Scientist: The target is an archaeal DUF4468 domain-containing protein, possibly just one domain of it: MKYAIVESKLKTNKTRSYLWNKINTPQKIVRIEEFKNAKIKKISENNFEVIAKDYHVLLTFIPKKGVNQVFIGVKNYPMTWFEIKGETNCTVVHSEYKRMDSGMSKENLKKEIEWVKNHFLEELEEIAK

The starting binder is a nanobody, numbered sequentially along its chain: QVQLQESGGGLVQPGGSLRLSCAASGFTSSISVMRWYRQAPGEEREFVAFIFRSDDYTNYADSVKGRFTISRDNGKNTLYLQMNSLKPEDTAVYFCVAQKTPRFASWGQGTQVTVSS

Predicted structure:
């Protein structure tokens, strides 16, 4: 099974600390990703489960650097993540492993990737407000 | 929430045609893309076709190109799949799917299509 990395980047005038404060709890990630009716269970200091009827996500926080998200049972984007790069004029990044379905044409895949990148950019713009 | 209800499935002979319909209700104005998927017993769900609302861009899985046509009704939140020249390998449960974003999808319960002589 083949995957590609799909990502969007947003350069900001915000500091690492400012951006980290926008993503540094599971409750904030739930809000950004719009995980409806989710229950959050702490596994350890930086590891949480987000459980709802339709999804099960493992969150790993890397303090001041980013957040990894593993979508249990999801084949099309099994892992996604946020990253903060820089110190005072940071770039914030949202990425995923996207499944390369053998049945999809290049044209179909290009359209899907464009849609994903635009969605990620909207999330990054909200984070950097 | 968007609710989806498929109809039009049934039994048809090879070479025959069927037209599937999917009625969308609820918060349908936020839908960005609608799709058809299918699933045969013991198989993974398989992409069939999609249509983007913004520009009516459509495309298809290679296995159905030239035989299937996805469309929608502008004035009714209804998605269609016209299936022509049906083959036994098209036998599956067909699902209607609607998405606002790439993350979360609303799925219908599916409608059975059986192609058999």
């Amino acid at each position: 099974m083949k995957y590609a990395i799909v990502e969007s980047k947003l350069k900001t005038n915000k500091t690492r600390s400012y951006l980290w404060n926008k993503i540094n709890t599971p409750q904030k990630i739930v809000r950004i990703e719009e995980f409806k009716n989710a229950k959050i269970k702490k596994i350890s200091e930086n590891n949480f489960e987000v459980i709802a009827k339709d999804y099960h996500v493992l969150l790993t926080f890397i303090p001041k650097k980013g957040v990894n998200q593993v979508f249990i049972g999801v084949k099309n984007y099994p892992m996604t993540w946020f990253e903060i790069k820089g110190e005072t004029n940071c770039t914030v990044v949202h990425s995923e492993y996207k499944r390369m379905d053998s049945g999809m044409s290049k044209e179909n895949l290009k359209k899907e990737i464009e849609w994903v990148k635009n969605h990620f950019l909207e999330e990054l713009e909200e984070i950097a407000k | 929430q968007v609710q989806l209800q498929e109809s039009g499935g049934g039994l048809v002979q090879p070479g025959g045609s069927l037209r599937l319909s999917c009625a969308a209700s609820g918060f349908t104005s936020s839908i960005s893309v609608m799709r058809w998927y299918r699933q045969a017993p013991g198989e993974e769900r398989e992409f069939v076709a999609f249509i983007f609302r913004s520009d009516d861009y459509t495309n298809y899985a290679d296995s159905v190109k030239g035989r299937f046509t996805i469309s929608r009704d502008n004035g009714k939140n209804t998605l269609y799949l016209q299936m022509n020249s049906l083959k036994p390998e098209d036998t599956a449960v067909y699902f209607c799917v609607a998405q606002k974003t790439p993350r979360f999808a609303s799925w219908g319960q599916g409608t059975q299509v059986t192609v058999s002589s």

Where does it sit?

Colleague: It lies against the target helix bearing Lys111, Glu112, Trp115 and His119, with CDR3 reaching toward target Phe71, Tyr77 and Phe120. All structures and outcomes here are computed predictions, not measurements.

Scientist: Claim: V33Y/F50Y/F52Q binds better than the start. Agree or disagree?

Colleague: Disagree; predicted binding is far worse. Originally, Val33 in CDR1 and Phe52 in CDR2 rest on target Trp115, and Phe50 on target Asn108 and Lys111. The mutant cannot be placed reliably, so disturbed nonpolar packing is only a guess.

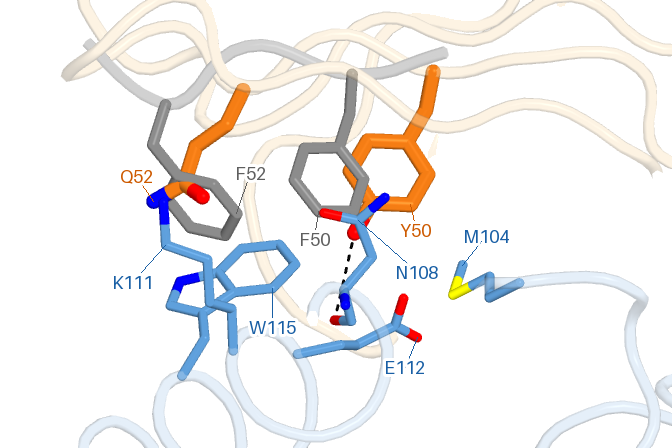
F50Y/F52Q near target Lys111 and Trp115, with old side chains gray, new ones orange and target residues blue. The close-ups each come from a single predicted structure, whose polar contacts are dashed; only those that persist from model to model count as bonds in the text.

Scientist: Is binding preserved in S30R/Q99N?

Colleague: No, it's predicted to fall sharply. CDR1's Arg30 gains a salt bridge to target Glu34, and CDR3's Asn99 keeps glutamine's contact with target Trp115. However, binder Arg103 loses its bridge to target Glu33, so the arginines may compete for one acidic patch.

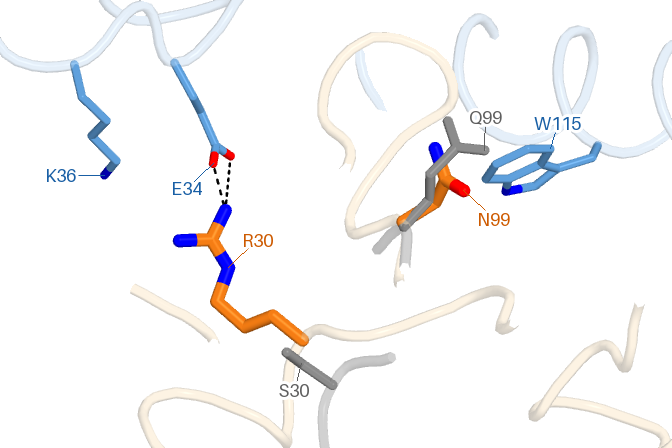
S30R/Q99N near target Glu34 and Trp115.

Scientist: Explain what D55Q/Y57W/N59Q does to binding.

Colleague: It severely impairs predicted binding. In the starting CDR2, Asp55 pairs with target Lys111, Tyr57 lies against that lysine, and Asn59 hydrogen-bonds to target Glu107 and Asn108. Larger replacements might fit poorly, but no dependable pose emerges.

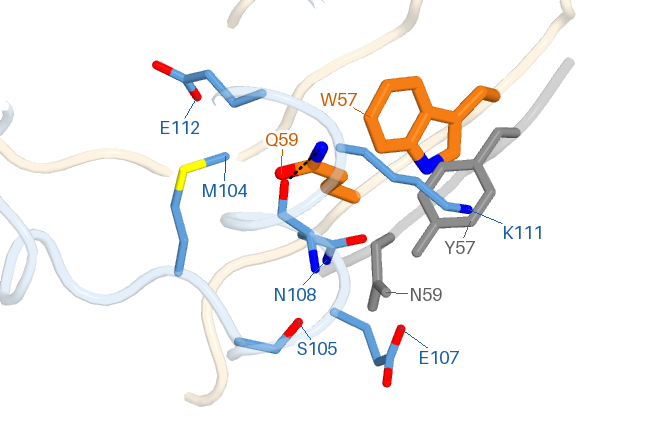
Y57W/N59Q near target Glu107, Asn108 and Lys111.

Scientist: M34D/D55N: good idea or bad?

Colleague: Bad; modelled binding plunges, and the placement is uncertain. Asn55 lacks the charge that pairs with target Lys111. CDR1's Met34 has no steady target contact, but this position usually faces a nanobody's core, where aspartate could destabilize the fold.

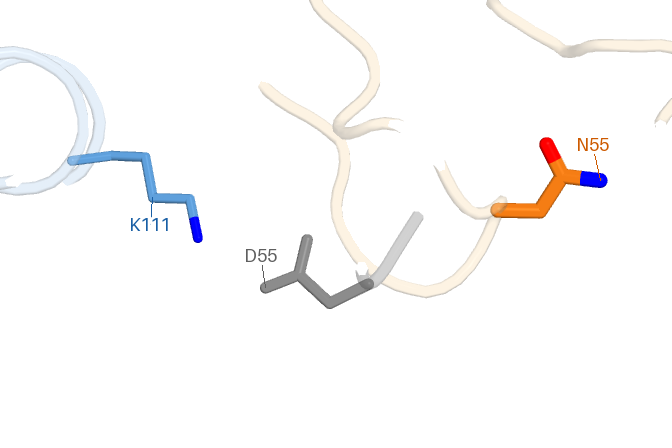
D55N near target Lys111, overlaid on the earlier pose.

Scientist: Say whether D55R/N59D hurts or helps.

Colleague: It hurts badly in the prediction, leaving no trustworthy pose. Arg55 could repel target Lys111, its former partner, and Asp59 could repel target Glu107, to which asparagine donates a hydrogen bond.

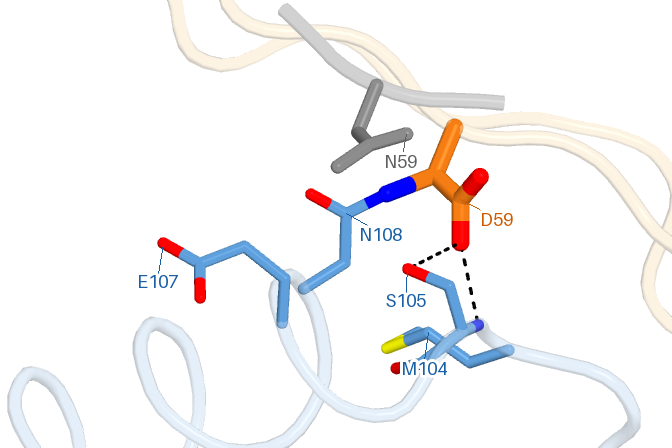
N59D near target Glu107 and Asn108.

Scientist: Would you expect Y57D/R103L to loosen the hold?

Colleague: No, the predicted hold tightens, and this becomes the working design. CDR2's Asp57 trades tyrosine's packing for a salt bridge to target Lys111, replacing the bridge from binder Asp55. CDR3's Leu103 gives up arginine's bridges to target Glu33 and Glu96 but nestles against target Phe35, Phe71 and Tyr77. Those rings plausibly suit leucine, though either edit could drive the gain.

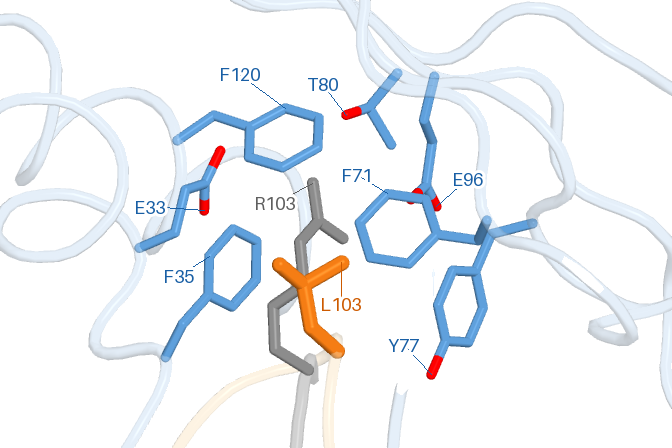
R103L among target Glu33, Phe35, Phe71, Tyr77 and Glu96.

Scientist: Claim: R53V/F104N/A105E beats the working design. Agree?

Colleague: Agree, it's predicted to bind better, so all three edits carry forward. In CDR3, Asn104 loses phenylalanine's contact with target Phe35 but adds a hydrogen bond to target Tyr55. Glu105, unlike alanine, engages target Tyr77 through packing and a backbone hydrogen bond. Binder Leu103 now reaches target Thr80 and Phe120, suggesting a better-seated loop. CDR2's position 53 has no steady contact either way.

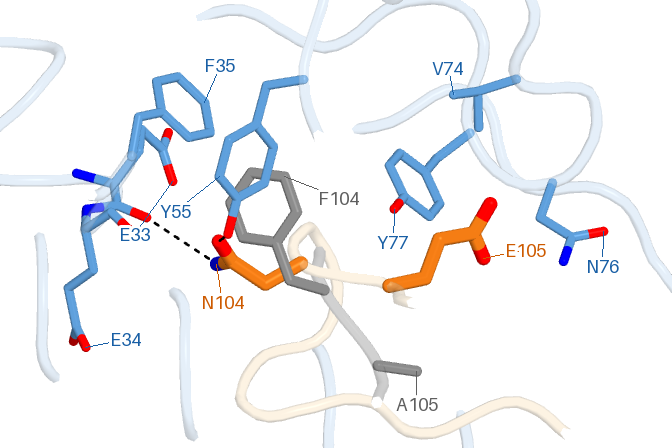
F104N/A105E near target Phe35, Tyr55 and Tyr77.

Scientist: Does V33R/F52Y preserve binding?

Colleague: No, predicted binding is reduced. Arg33 adds a salt bridge to target Glu112, and both new residues still touch target Trp115. But position 52 loses target Lys111 and binder Ser32 comes off Trp115, perhaps outweighing the new charge pair.

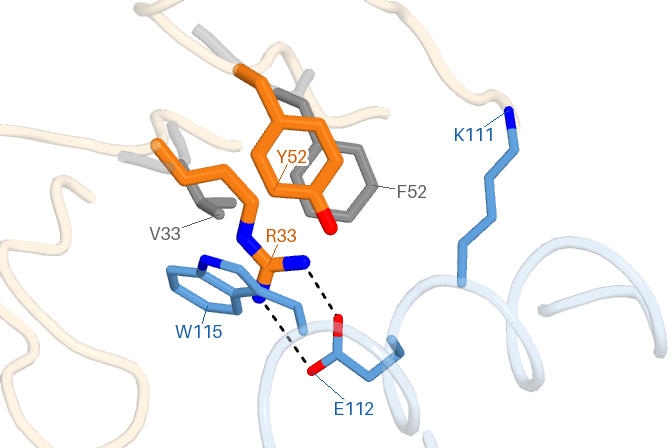
V33R/F52Y near target Lys111, Glu112 and Trp115.

Scientist: What does S32E/F50H/L103Y do?

Colleague: It impairs modelled binding. CDR1's Glu32 adds a hydrogen bond to target Trp115, and Tyr103 keeps leucine's contacts while bonding to target Glu96. Yet His50 only grazes target Met104, against which phenylalanine sits, and binder Asn104 loses its bond to target Tyr55. The new bonds apparently don't compensate.

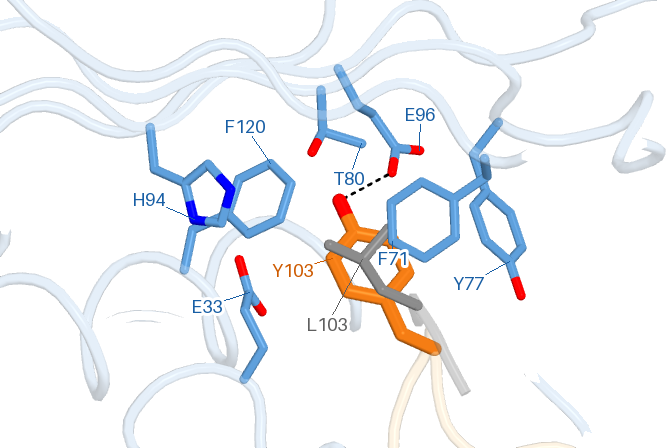
L103Y among target Phe71, Tyr77, Glu96 and Phe120.

Scientist: Is F50L/D57S/N104D a good idea?

Colleague: No; predicted binding drops. Leu50 still meets target Met104, and Asp104 still bonds to target Tyr55. Ser57 offers target Lys111 only a hydrogen bond, though binder Asp55 resumes the salt bridge. With so much retained, the contacts don't settle the cause.

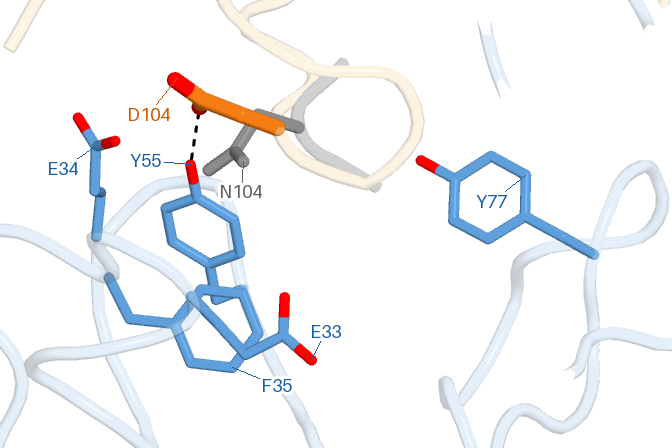
N104D near target Glu33, Glu34 and Tyr55.

Scientist: Does S30R/T58A/Q99D hurt or help?

Colleague: It hurts predicted binding greatly, and no credible pose remains. Neither Ser30 nor CDR2's Thr58 has a steady target contact, while Gln99 lies on target Trp115, whose ring may suit aspartate's charge poorly. S30R recurs in a large loss, though never alone.

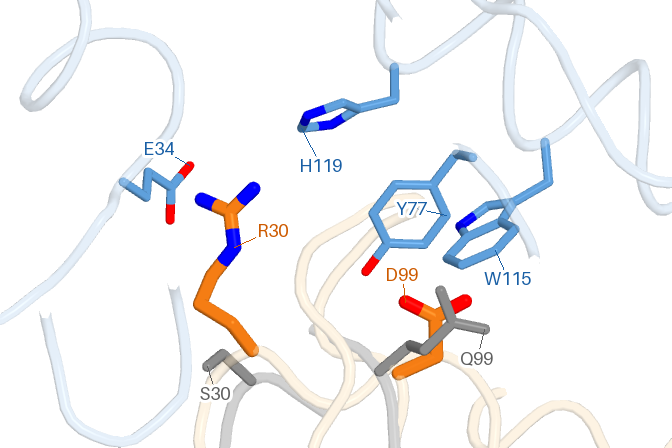
S30R/Q99D near target Glu34 and Trp115, overlaid on the earlier pose.

Scientist: Would R35Y/F52D loosen the hold?

Colleague: Yes, the computed hold loosens drastically, with no reliable placement. Tyrosine cannot reproduce the salt bridge from CDR1's Arg35 to target Glu112, and aspartate lacks the ring that Phe52 lays against target Lys111 and Trp115. Either loss could matter.

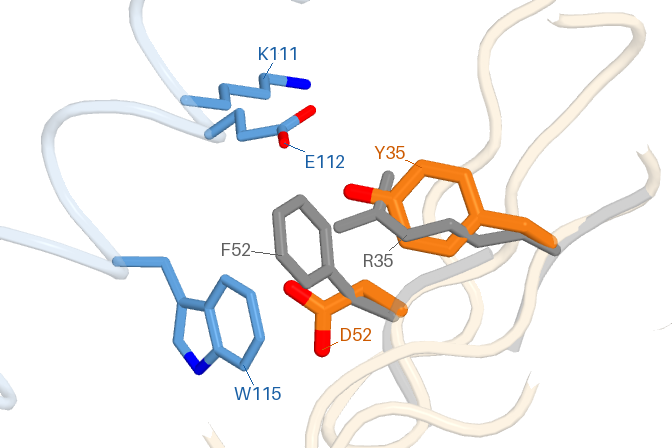
R35Y/F52D near target Lys111, Glu112 and Trp115, overlaid on the earlier pose.

Scientist: Claim: N59I/T101R is a better binder than the working design. Agree?

Colleague: Disagree; it's predicted to bind far worse. CDR3's Arg101 keeps threonine's contact with target His119 and adds salt bridges to target Glu34 and Glu123. Ile59 touches target Met104, Asn108 and Lys111 but forfeits asparagine's hydrogen bond to Asn108. The contacts hardly explain so large a fall.

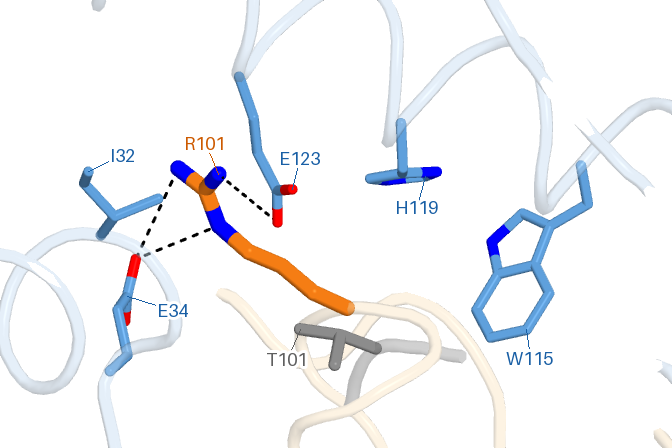
T101R near target Glu34, His119 and Glu123.

Scientist: Is binding preserved with F50Y/F52W?

Colleague: Yes, essentially preserved in the prediction, and the working design stays. Tyr50 keeps target Met104 and adds Asn108; Trp52 keeps target Lys111 and Trp115 and adds Glu112. Larger rings seem tolerated here, without a net benefit.

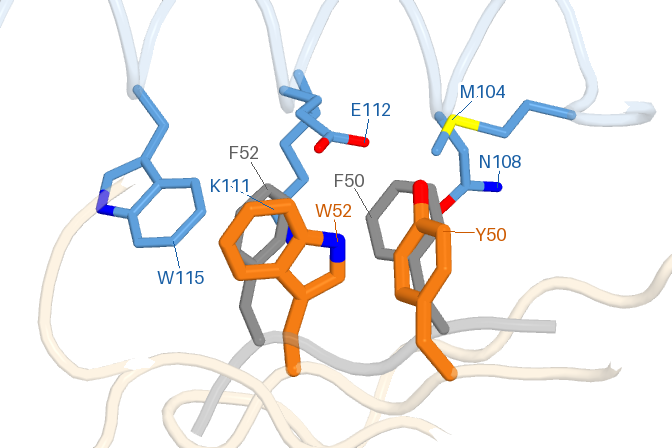
F50Y/F52W near target Met104, Asn108, Lys111, Glu112 and Trp115.

Scientist: Explain the effect of N59L/T101P.

Colleague: Predicted binding is badly impaired, and the pose is unresolved. Leu59's side chain cannot hydrogen-bond to target Asn108. Proline, replacing the threonine on target His119, adjoins binder Pro102 and may constrain CDR3 awkwardly.

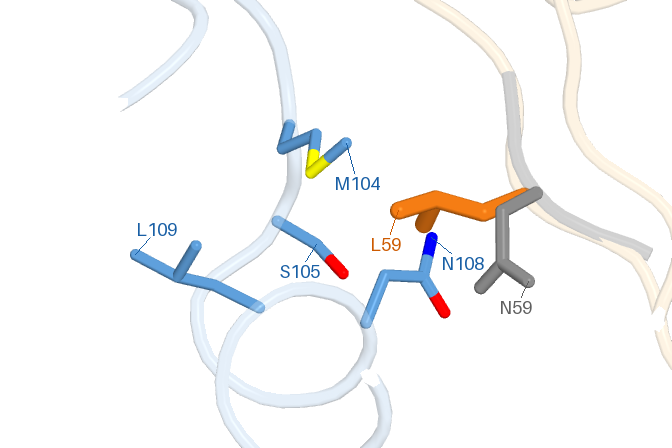
N59L near target Met104 and Asn108, overlaid on the earlier pose.

Scientist: F50L/D57K: good idea or bad?

Colleague: Bad; expected affinity drops. Leu50 retains target Met104, but Lys57 merely lies against target Lys111, putting like charges where a salt bridge was. Binder Asp55 takes over that bridge. Repulsion or the missing ring at 50 could be responsible.

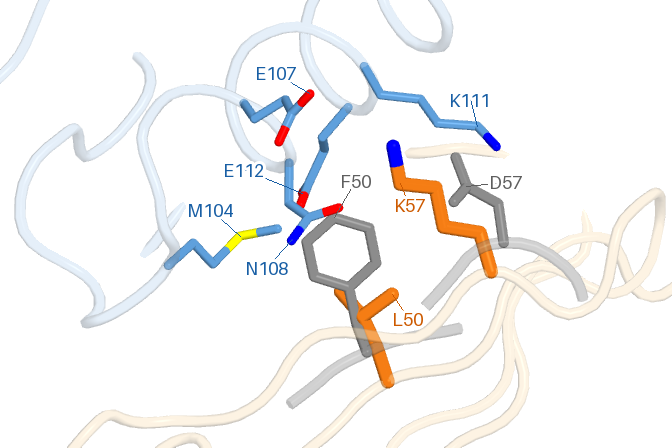
F50L/D57K near target Met104 and Lys111.

Scientist: Say whether T58A/Q99N/K100L hurts or helps.

Colleague: It helps predicted binding and becomes the working design. Ala58 has no steady contact, Asn99 stays on target Trp115, and CDR3's Leu100 brushes target Lys36, which lysine didn't steadily touch. Binder Phe27 now meets Lys36, and Phe50 regains target Asn108. Removing a positive charge near Lys36 may help. T58A and Q99N each appeared in a large loss alongside S30R, so their company evidently matters.

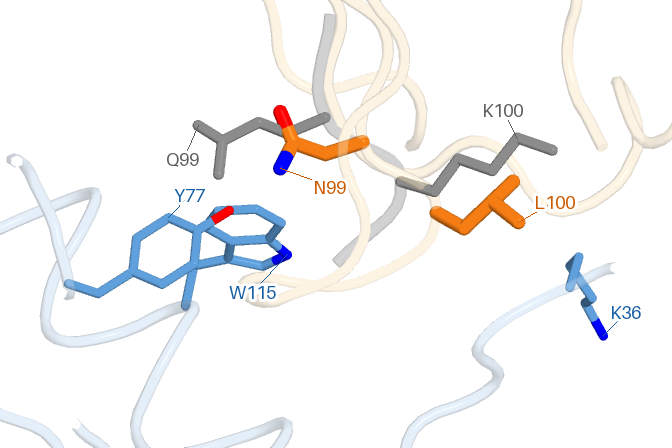
Q99N/K100L near target Lys36, Tyr77 and Trp115.

Scientist: Which design is best overall?

Colleague: The one carrying R53V/Y57D/T58A/Q99N/K100L/R103L/F104N/A105E, predicted to bind far better than the start, with a confidently modelled interface: QVQLQESGGGLVQPGGSLRLSCAASGFTSSISVMRWYRQAPGEEREFVAFIFVSDDDANYADSVKGRFTISRDNGKNTLYLQMNSLKPEDTAVYFCVANLTPLNESWGQGTQVTVSS

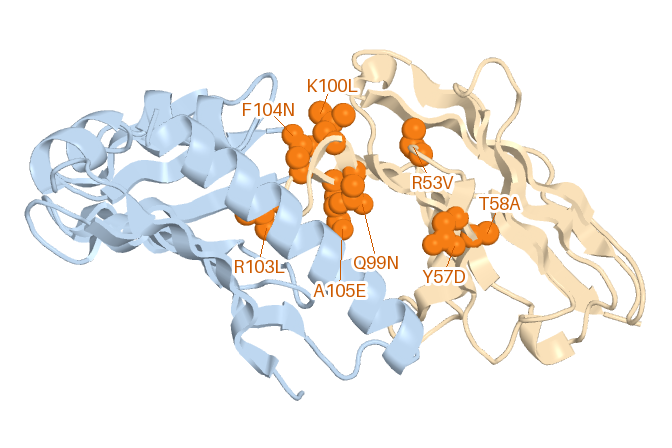
The final complex, with the target pale blue, the binder pale orange and side chains differing from the start as orange spheres.

Scientist: So what does this target want from a binder?

Colleague: The predictions favor covering target Trp115 with binder Ser32, Val33, an aromatic at 52, a neutral amide at 99 and Pro102, with another aromatic at 50 against target Met104. They favor complementary charges along the helix: binder Arg35 for target Glu112, and Asp57 for target Lys111. In CDR3, they favor Leu103 among target Phe71, Tyr77 and Phe120, followed by polar Asn104 and Glu105, with uncharged Leu100 near target Lys36.

They disfavor replacing binder Asn59, losing the rings at 50 or 52, putting positive charge opposite target Lys111, and adding arginine at 30, 33 or 101, even when it forms salt bridges. Since every mutant combines edits, these preferences are inferred from combinations rather than established residue by residue.